The target is a winged helix-turn-helix transcriptional regulator from Eubacteriales, and the sequence used here may be just one domain of it.

Target sequence: MREISSRNNPCYCINLRRAANSITKFYDKMFEGTGLTASQFSLLSGIKFMEPCSNAKLADYAKLDRSTITRNLKILKERGYIINSSKNESRESQVSLTDLGQEKIESCSVLWNEAQKSIEEKVGSENIKQLRKLLEFIEKL

The site is almost entirely helical. One part presents the hydrophobic side chains of F49, M50 and Y61, bordered by K48, K57 and K63. The other runs from F41 and S45 across a helix bearing Q102, E106, S109, W112, N113 and Q116. The starting design is a 73-residue minibinder with three helices. It lays its second helix along this site, while its first helix approaches the target's K48, F49 and E106.

Starting design: MSAERKKELKRLFMEYAEKVIKERGDSADIIEALMSGYHYLSGVINNPVSWEELRNQFEYYGFDEFLKEILKQ

Folding the sequences together gives this model.
């Protein structure tokens, strides 16, 4: 093997960011046929458990800025997966799943499980266990 | 497993999830665990795995109580 592994960047932050980007691309490719990104699937799934829920609640859940949430919710709404659930004055706009959105979650869950299995096979079950522990430590810094 | 049992398991998980949210709140960590558990359950229903594997994953998510309930069968 020619050693081109120029991945020896000593900065832990850059290395972690590059790894996160790579695995995100892998999941996005798995969802490619669905028309959803992995982020949009996650958002749709979160709505299932929090509905009716506001943009603010979803932004907090997804750890995304408000403009990104607004754009993604517009897309999901245009595709018929969510609707506004606040019919009157309530307070702030809230969203809930449609039946089509529920069906989309179920089909995408299959792909999510395939992606999970592929990662476990490529990385190795023992390495995945260690990775989970390391990520927990990193998140507590 | 039968289609009817699959629907029942998902319904039971959603009932459990509502209870968890009511009792512990809906922080991102709780919602992420619930959605991941739900998606994993959906995969298990479509592609059976051993009871030990199911137990390990649901113990990881913190859903031991749900496991005890479905295993009483």
């Amino acid at each position: 093997m020619r050693e081109i592994s120029s991945r020896n960047n000593p900065c832990y932050c850059i290395n972690l960011r590059r790894a996160a980007n790579s695995i995100t691309k892998f999941y996005d490719k798995m969802f490619e046929g669905t028309g959803l990104t992995a982020s949009q699937f996650s958002l749709l799934s979160g709505i299932k458990f929090m509905e009716p829920c506001s943009n603010a609640k979803l932004a907090d859940y997804a750890k995304l800025d408000r403009s990104t949430i607004t754009r993604n919710l517009k897309i999901l709404k245009e595709r018929g997966y969510i609707i506004n659930s606040s019919k009157n004055e309530s307070r702030e706009s809230q969203v809930s799943l449609t039946d089509l959105g529920q069906e989309k979650i179920e089909s995408c869950s299959v792909l999510w499980n395939e992606a999970q299995k592929s990662i476990e096979e490529k990385v190795g079950s023992e390495n995945i266990k260690q990775l989970r522990k390391l990520l927990e430590f990193i998140e507590k810094l | 497993m039968s289609a009817e049992r699959k629907k029942e398991l998902k319904r039971l998980f959603m009932e459990y999830a509502e209870k968890v949210i009511k009792e512990r709140g809906d922080s991102a960590d709780i919602i992420e665990a619930l959605m991941s558990g739900y998606h994993y359950l959906s995969g298990v229903i479509n592609n059976p795995v051993s009871w030990e594997e199911l137990r390990n994953q649901f113990e990881y998510y913190g859903f031991d109580e749900f496991l005890k309930e479905i295993l009483k069968q």

Nothing here is measured in a lab: the structures and the effect of every edit are computed predictions. Each mutant is made from, and compared with, the best design so far, which is called the template.

## Positions 14, 35 and 36

The first mutant combines M14->E, M35->A and S36->N, and its predicted binding is improved. In the binder's first helix, M14 lies against the target's K48 and F49; glutamate gives up F49 but pairs its charge with K48. In the second helix, alanine at 35 keeps the methionine's contacts with target S45 and F49 while letting go of target S42. Next door, asparagine at 36 rests against the target's W112, which serine only grazes. The binder's Y38 also gains a hydrogen bond to target Q102. Any of these could help, and the credit cannot be divided. All three edits go into the template.

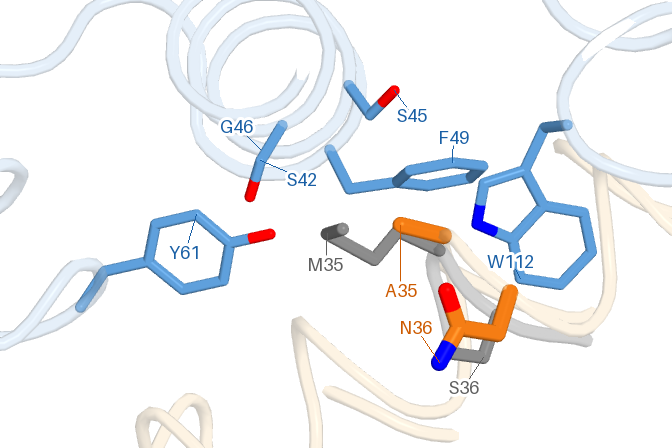
M35->A and S36->N near target S45, F49 and W112, with old side chains in gray, new ones in orange and target residues in blue. Throughout, dashed lines are the polar contacts of just the one model drawn; a bond that most other predictions lack is treated as absent in the text.

## Position 26

With D26->Y, predicted binding is essentially unchanged. The aspartate, in the loop between the binder's first two helices, forms a salt bridge with target K57. Tyrosine cannot do that, but it settles against K57 and M50 of the target. The new packing seems to roughly repay the lost charge pair, and the template keeps D26.

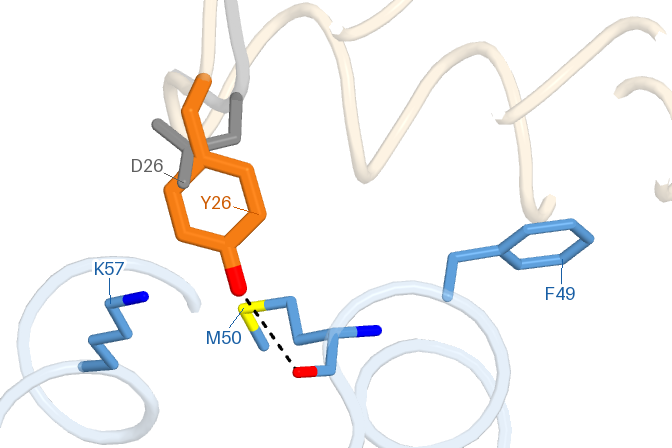
D26->Y with target F49, M50 and K57.

## Position 28

The A28->E mutant is predicted to bind more weakly. The alanine sits near the start of the binder's second helix, against target Y61. Glutamate keeps that contact and reaches target K63 to form a salt bridge, so the contacts alone do not explain the decline. Perhaps an exposed ion pair earns too little to pay for holding a long, charged side chain beside the aromatic ring. Alanine stays.

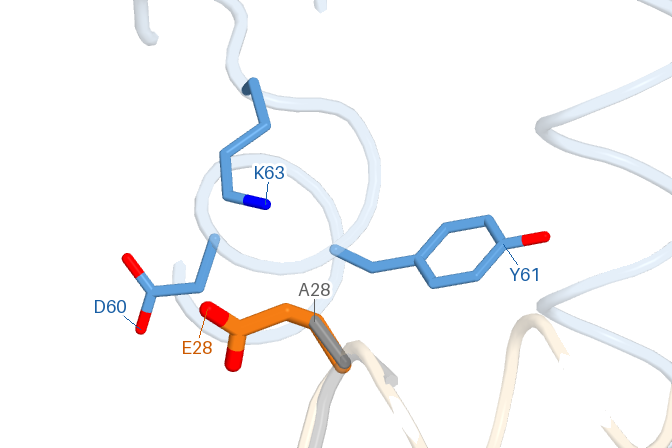
A28->E with target D60, Y61 and K63.

## Position 46

N46->Y is predicted to diminish binding severely. The asparagine, at the far end of the binder's second helix, only brushes target V110. With tyrosine there, the binder can no longer be placed reliably on the target, so there are no new contacts to interpret. A large ring may simply not fit where the two helices pass each other. The edit is dropped.

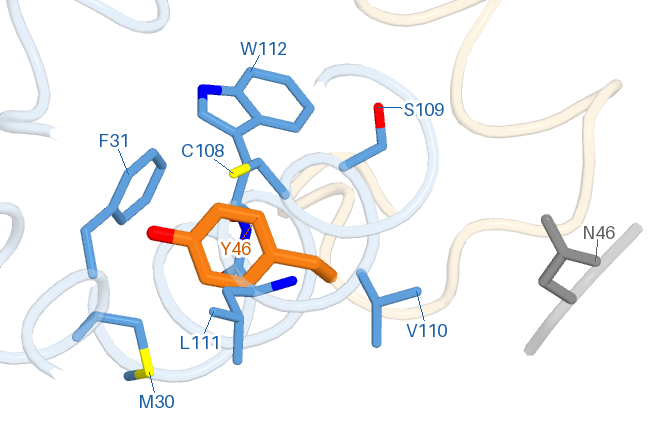
N46->Y, laid onto the template's pose, with target residues including S109, V110 and W112.

## Position 10

For K10->D, the predicted effect is negative. The lysine extends from the binder's first helix to form a salt bridge with target E106. Aspartate puts a negative charge close to that same glutamate, and the binder's Y38 also loses its hydrogen bond and packing with E106. Turning an attraction into a repulsion is the likeliest cause, and K10 is retained.

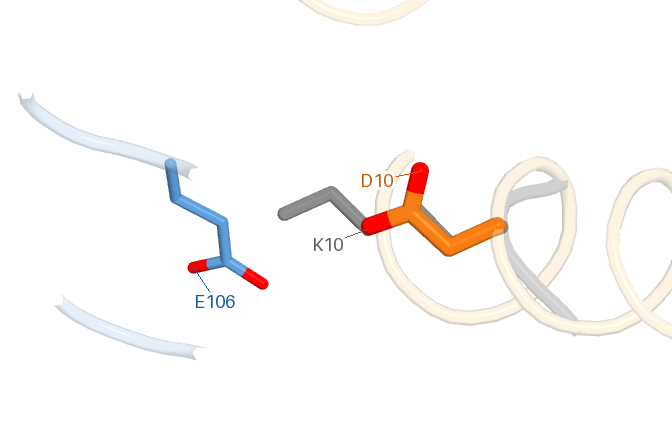
K10->D with target E106.

## Position 40

The modelled interface deteriorates with Y40->L. This tyrosine in the binder's second helix does two jobs, leaning on target W112 and hydrogen bonding to target Q116. Leucine still touches the tryptophan but has no polar group to offer the glutamine. That suggests hydrophobic contact alone is not enough here, though the ring's shape may matter as well as its hydroxyl. The template keeps Y40.

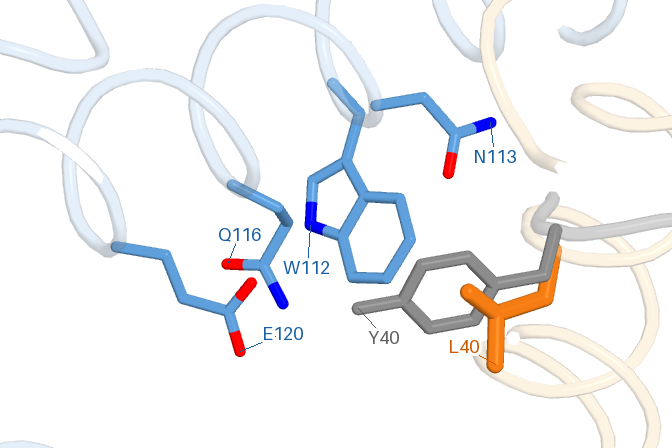
Y40->L with target W112, N113, Q116 and E120.

## Position 38

Y38->G sharply reduces predicted binding. From the middle of the binder's second helix, the tyrosine lies against the target's K48, F49 and E106 and hydrogen bonds to Q102 and E106, linking the two parts of the site. The glycine mutant has no dependable docking arrangement. It loses the whole side chain and gains a flexible residue that tends to destabilize helices, and both probably contribute. Y38 remains.

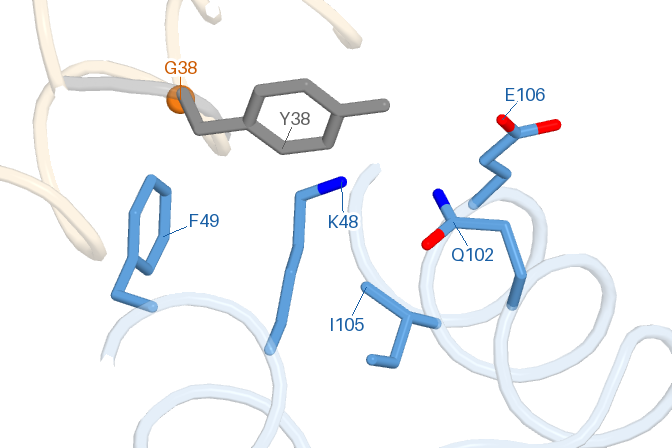
Y38->G with target K48, F49, Q102, I105 and E106.

## Position 39

Predicted binding is reduced by H39->N. The binder's histidine nestles among target F41, S109 and W112, hydrogen bonds to S45 and S109, and makes a backbone hydrogen bond with N113. Asparagine preserves those hydrogen bonds but no longer packs against S109.

The neighbours change too. The binder's Y40 gains a backbone hydrogen bond to target N113 but loses W112 and Q116, and its Y38 no longer rests on target E106. The imidazole ring thus appears to fill space and set the local geometry in a way the smaller amide cannot. Histidine is kept.

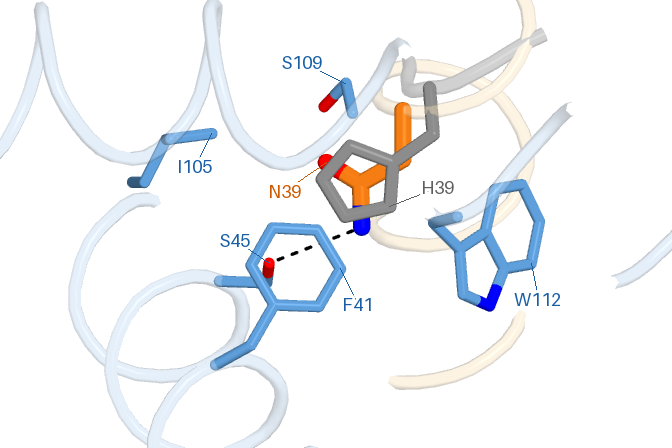
H39->N with target F41, S45, S109 and W112.

## Position 42

S42->L is predicted to boost binding. The binder's serine, one helical turn beyond Y38, hydrogen bonds to target E106. Leucine replaces that bond with packing against E106 and S109 of the target. Both are polar residues, but their carbon atoms still offer a surface that a nonpolar side chain can cover, and this closer fit plausibly explains the gain.

It comes even though the binder's Y38 loses its contacts with target E106 and its Y60 loses a hydrogen bond to target E136, so those interactions look expendable. L42 joins the template.

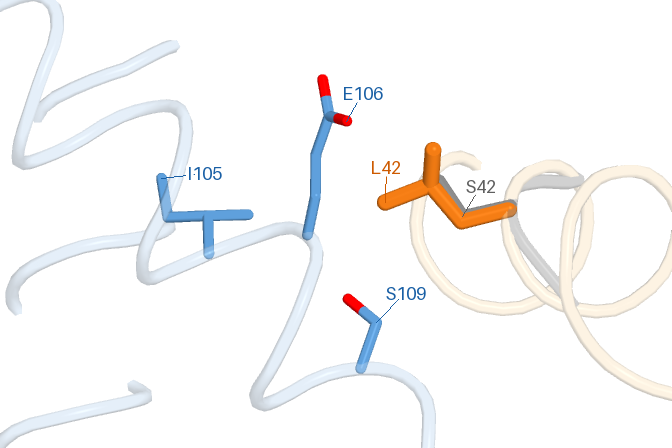
S42->L with target I105, E106 and S109.

## Positions 13, 34 and 43

Together, F13->M, L34->I and G43->N give a mutant predicted to bind more weakly. The binder's F13 and L34 converge on target F49 from the first and second helices. Isoleucine at 34 maintains its contact, but methionine at 13 finds no lasting partner. Asparagine at 43 lies against target N113, which glycine hardly reaches.

Elsewhere, the binder's H39 gains a backbone hydrogen bond to target S109 and its Y60 a hydrogen bond to target R132. However, its A35 leaves target S45, and its Y40 leaves target W112 and Q116. The lost aromatic contacts are reasonable suspects, but this mutant cannot assign the blame to any one edit. None is carried forward.

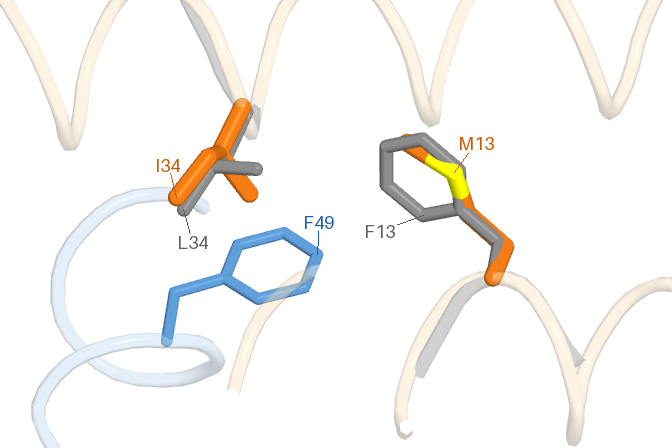
L34->I and F13->M with target F49.

## Position 48

The modelled interface improves with P48->A. This residue is in the loop between the binder's second and third helices, and neither proline nor alanine makes a persistent contact with the target. The only interface change is that the binder's V49 stops touching target N113, which does not account for a gain. Freeing the backbone from proline's ring might let the helices settle better, but that is conjecture. The template now carries A48.

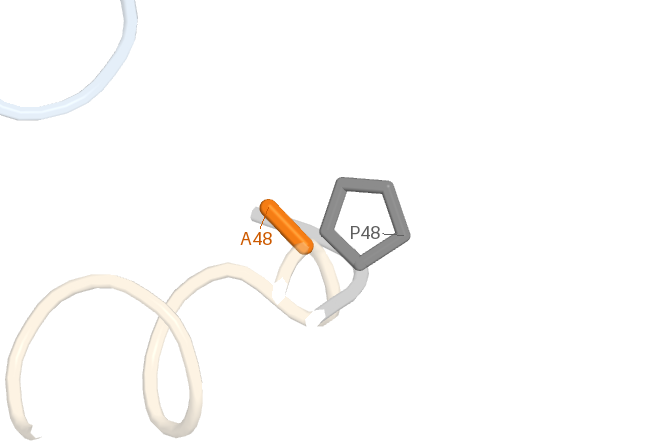
P48->A, with no target residue close enough to be drawn.

## Position 14

E14->P leaves predicted binding about where it was. The binder's glutamate lies along target K48 and forms a salt bridge with it, whereas proline only skims K48 and F49. The binder's I31 also loses contact with target F49. The salt bridge is apparently dispensable in the model. Proline usually disrupts a helix, so its tolerance here deserves some caution. E14 stays in the template.

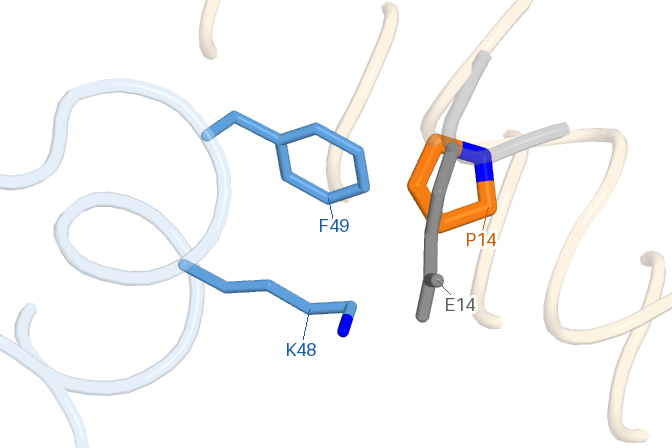
E14->P with target K48 and F49.

## Position 13

The predicted effect of F13->L is negative. The binder's phenylalanine rests against target F49, and leucine, like methionine earlier, fails to hold that contact. The binder's V49 regains target N113 and its E53 moves away from the like charge of target E120, but these changes do not compensate. With position 13 now edited alone, it seems that the reach and flat face of the aromatic ring matter, beyond its being hydrophobic. F13 is retained.

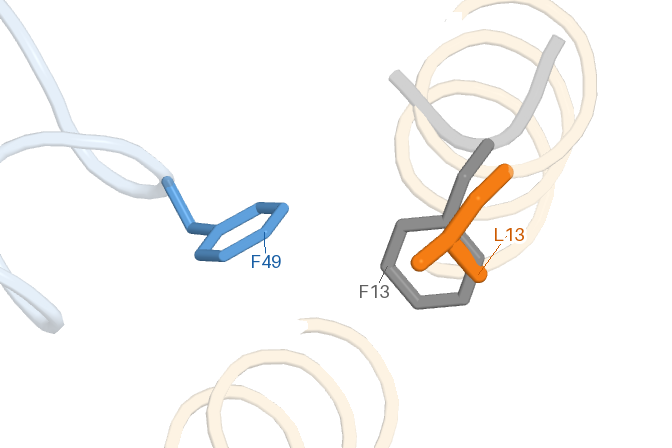
F13->L with target F49.

## Position 34

L34->M is predicted to bind far more weakly. The binder's leucine sits against target F49; methionine loses that contact, and the whole binder shifts. Its F13 and A17 come off target F49, and its K10 loses the salt bridge to target E106. In the new position, the binder's E14 hydrogen bonds to target Q102 but comes near the like charge of E106, while its E18 pairs with target K48.

Leucine and isoleucine both maintain the F49 contact, which suggests that a compact, branched side chain braces this cluster better than a flexible, unbranched one. The template keeps L34.

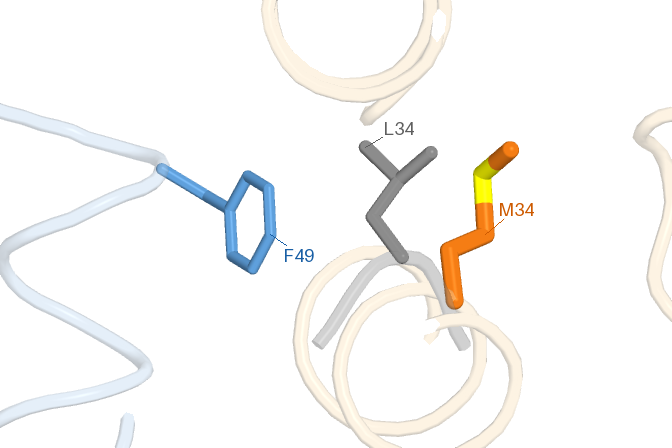
L34->M with target F49.

## Position 21

I21->M has no appreciable effect on predicted binding. The isoleucine, late in the binder's first helix, is only just within reach of target F49, and the longer methionine makes fuller contact. That ring is already well surrounded by the binder, so further coverage may add little. Isoleucine stays.

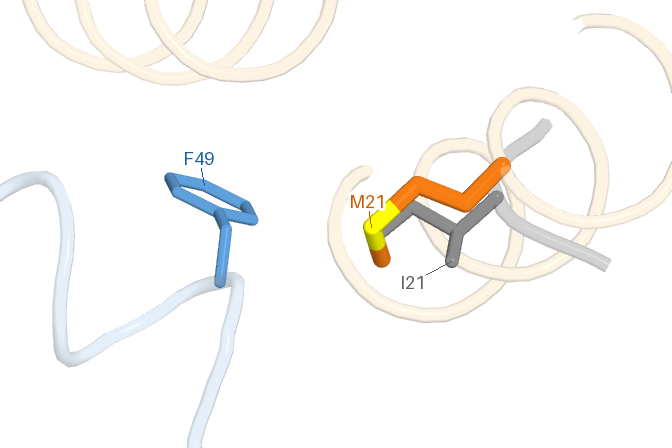
I21->M with target F49.

## Position 14 again

With E14->D, the predicted effect is neutral. The shorter aspartate keeps the salt bridge to target K48 but loses the glutamate's packing along the lysine. Taken with the proline result, this suggests that the interface depends little on exactly how binder position 14 meets K48. The template is left as it is.

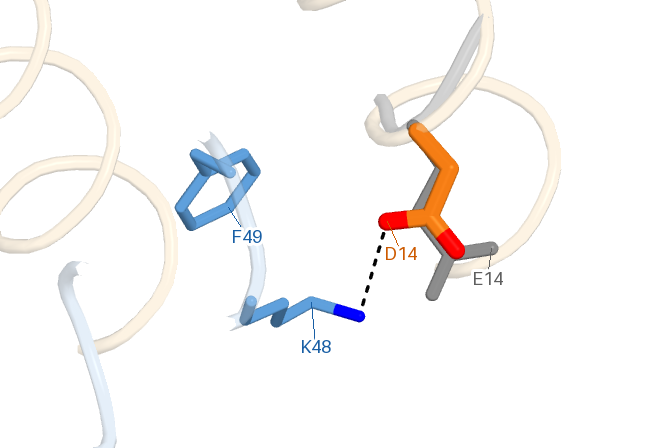
E14->D with target K48 and F49.

## Positions 14, 28 and 38

The modelled interface deteriorates badly when E14->I, A28->L and Y38->H are combined. Isoleucine at binder position 14 exchanges target K48 for F49, and leucine at 28 touches target Y61 as alanine does. Histidine at 38 stays against target K48 and F49 but loses the tyrosine's hydrogen bond to Q102. The binder's H39 also loses its hydrogen bond to target S109, while its V49 regains target N113.

Earlier mutants make position 14 look tolerant and positions 28 and 38 less so, which points suspicion at the latter pair. None of these particular edits is tested alone, however, and all three are discarded.

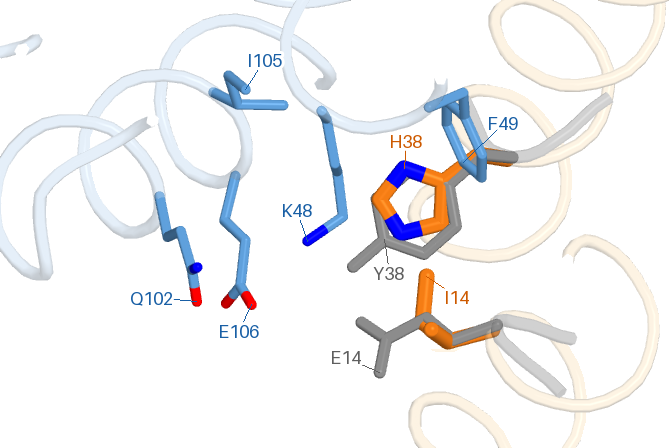
Y38->H and E14->I with target K48, F49, Q102 and E106.

## The resulting design

The best design carries M14->E, M35->A, S36->N, S42->L and P48->A. It is predicted to bind far more tightly than the starting design, and its interface is modelled with confidence.

Final design: MSAERKKELKRLFEEYAEKVIKERGDSADIIEALANGYHYLLGVINNAVSWEELRNQFEYYGFDEFLKEILKQ

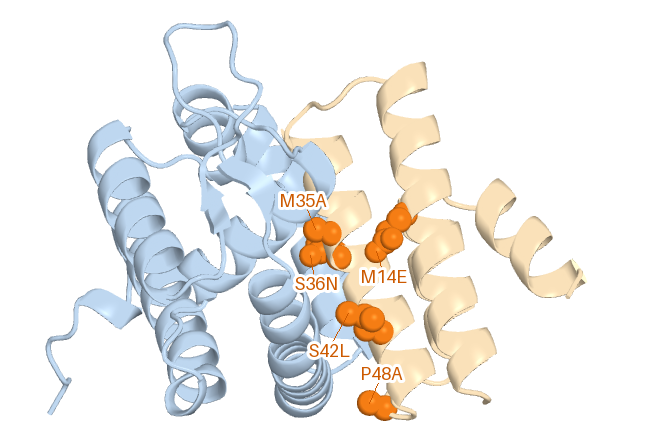
The final complex, with the target in pale blue, the binder in pale orange and side chains that differ from the start as orange spheres.

## What this target wants

The predictions favor a hydrophobic cluster around target F49, with an aromatic ring at binder position 13 and a branched leucine at 34, accompanied by A17, I31 and A35. They also favor a run of rings on the binder's second helix that both pack and hydrogen bond: Y38 toward target K48, F49 and Q102; H39 among F41, S45, S109 and W112; and Y40 toward W112 and Q116. Target E106 is best met by a positive charge from binder position 10 and a nonpolar side chain from 42. Small alanine suits position 28 beside target Y61, and alanine is preferred to proline at 48 for reasons the contacts leave open.

Binder positions 14, 21 and 26 accept the single edits tried with little predicted change, and adding a salt bridge or a contact is no guarantee of a gain. The predictions argue against an acid at 10, glutamate at 28, methionine at 34, a bulky ring at 46, and giving up the rings at 13, 38, 39 or 40.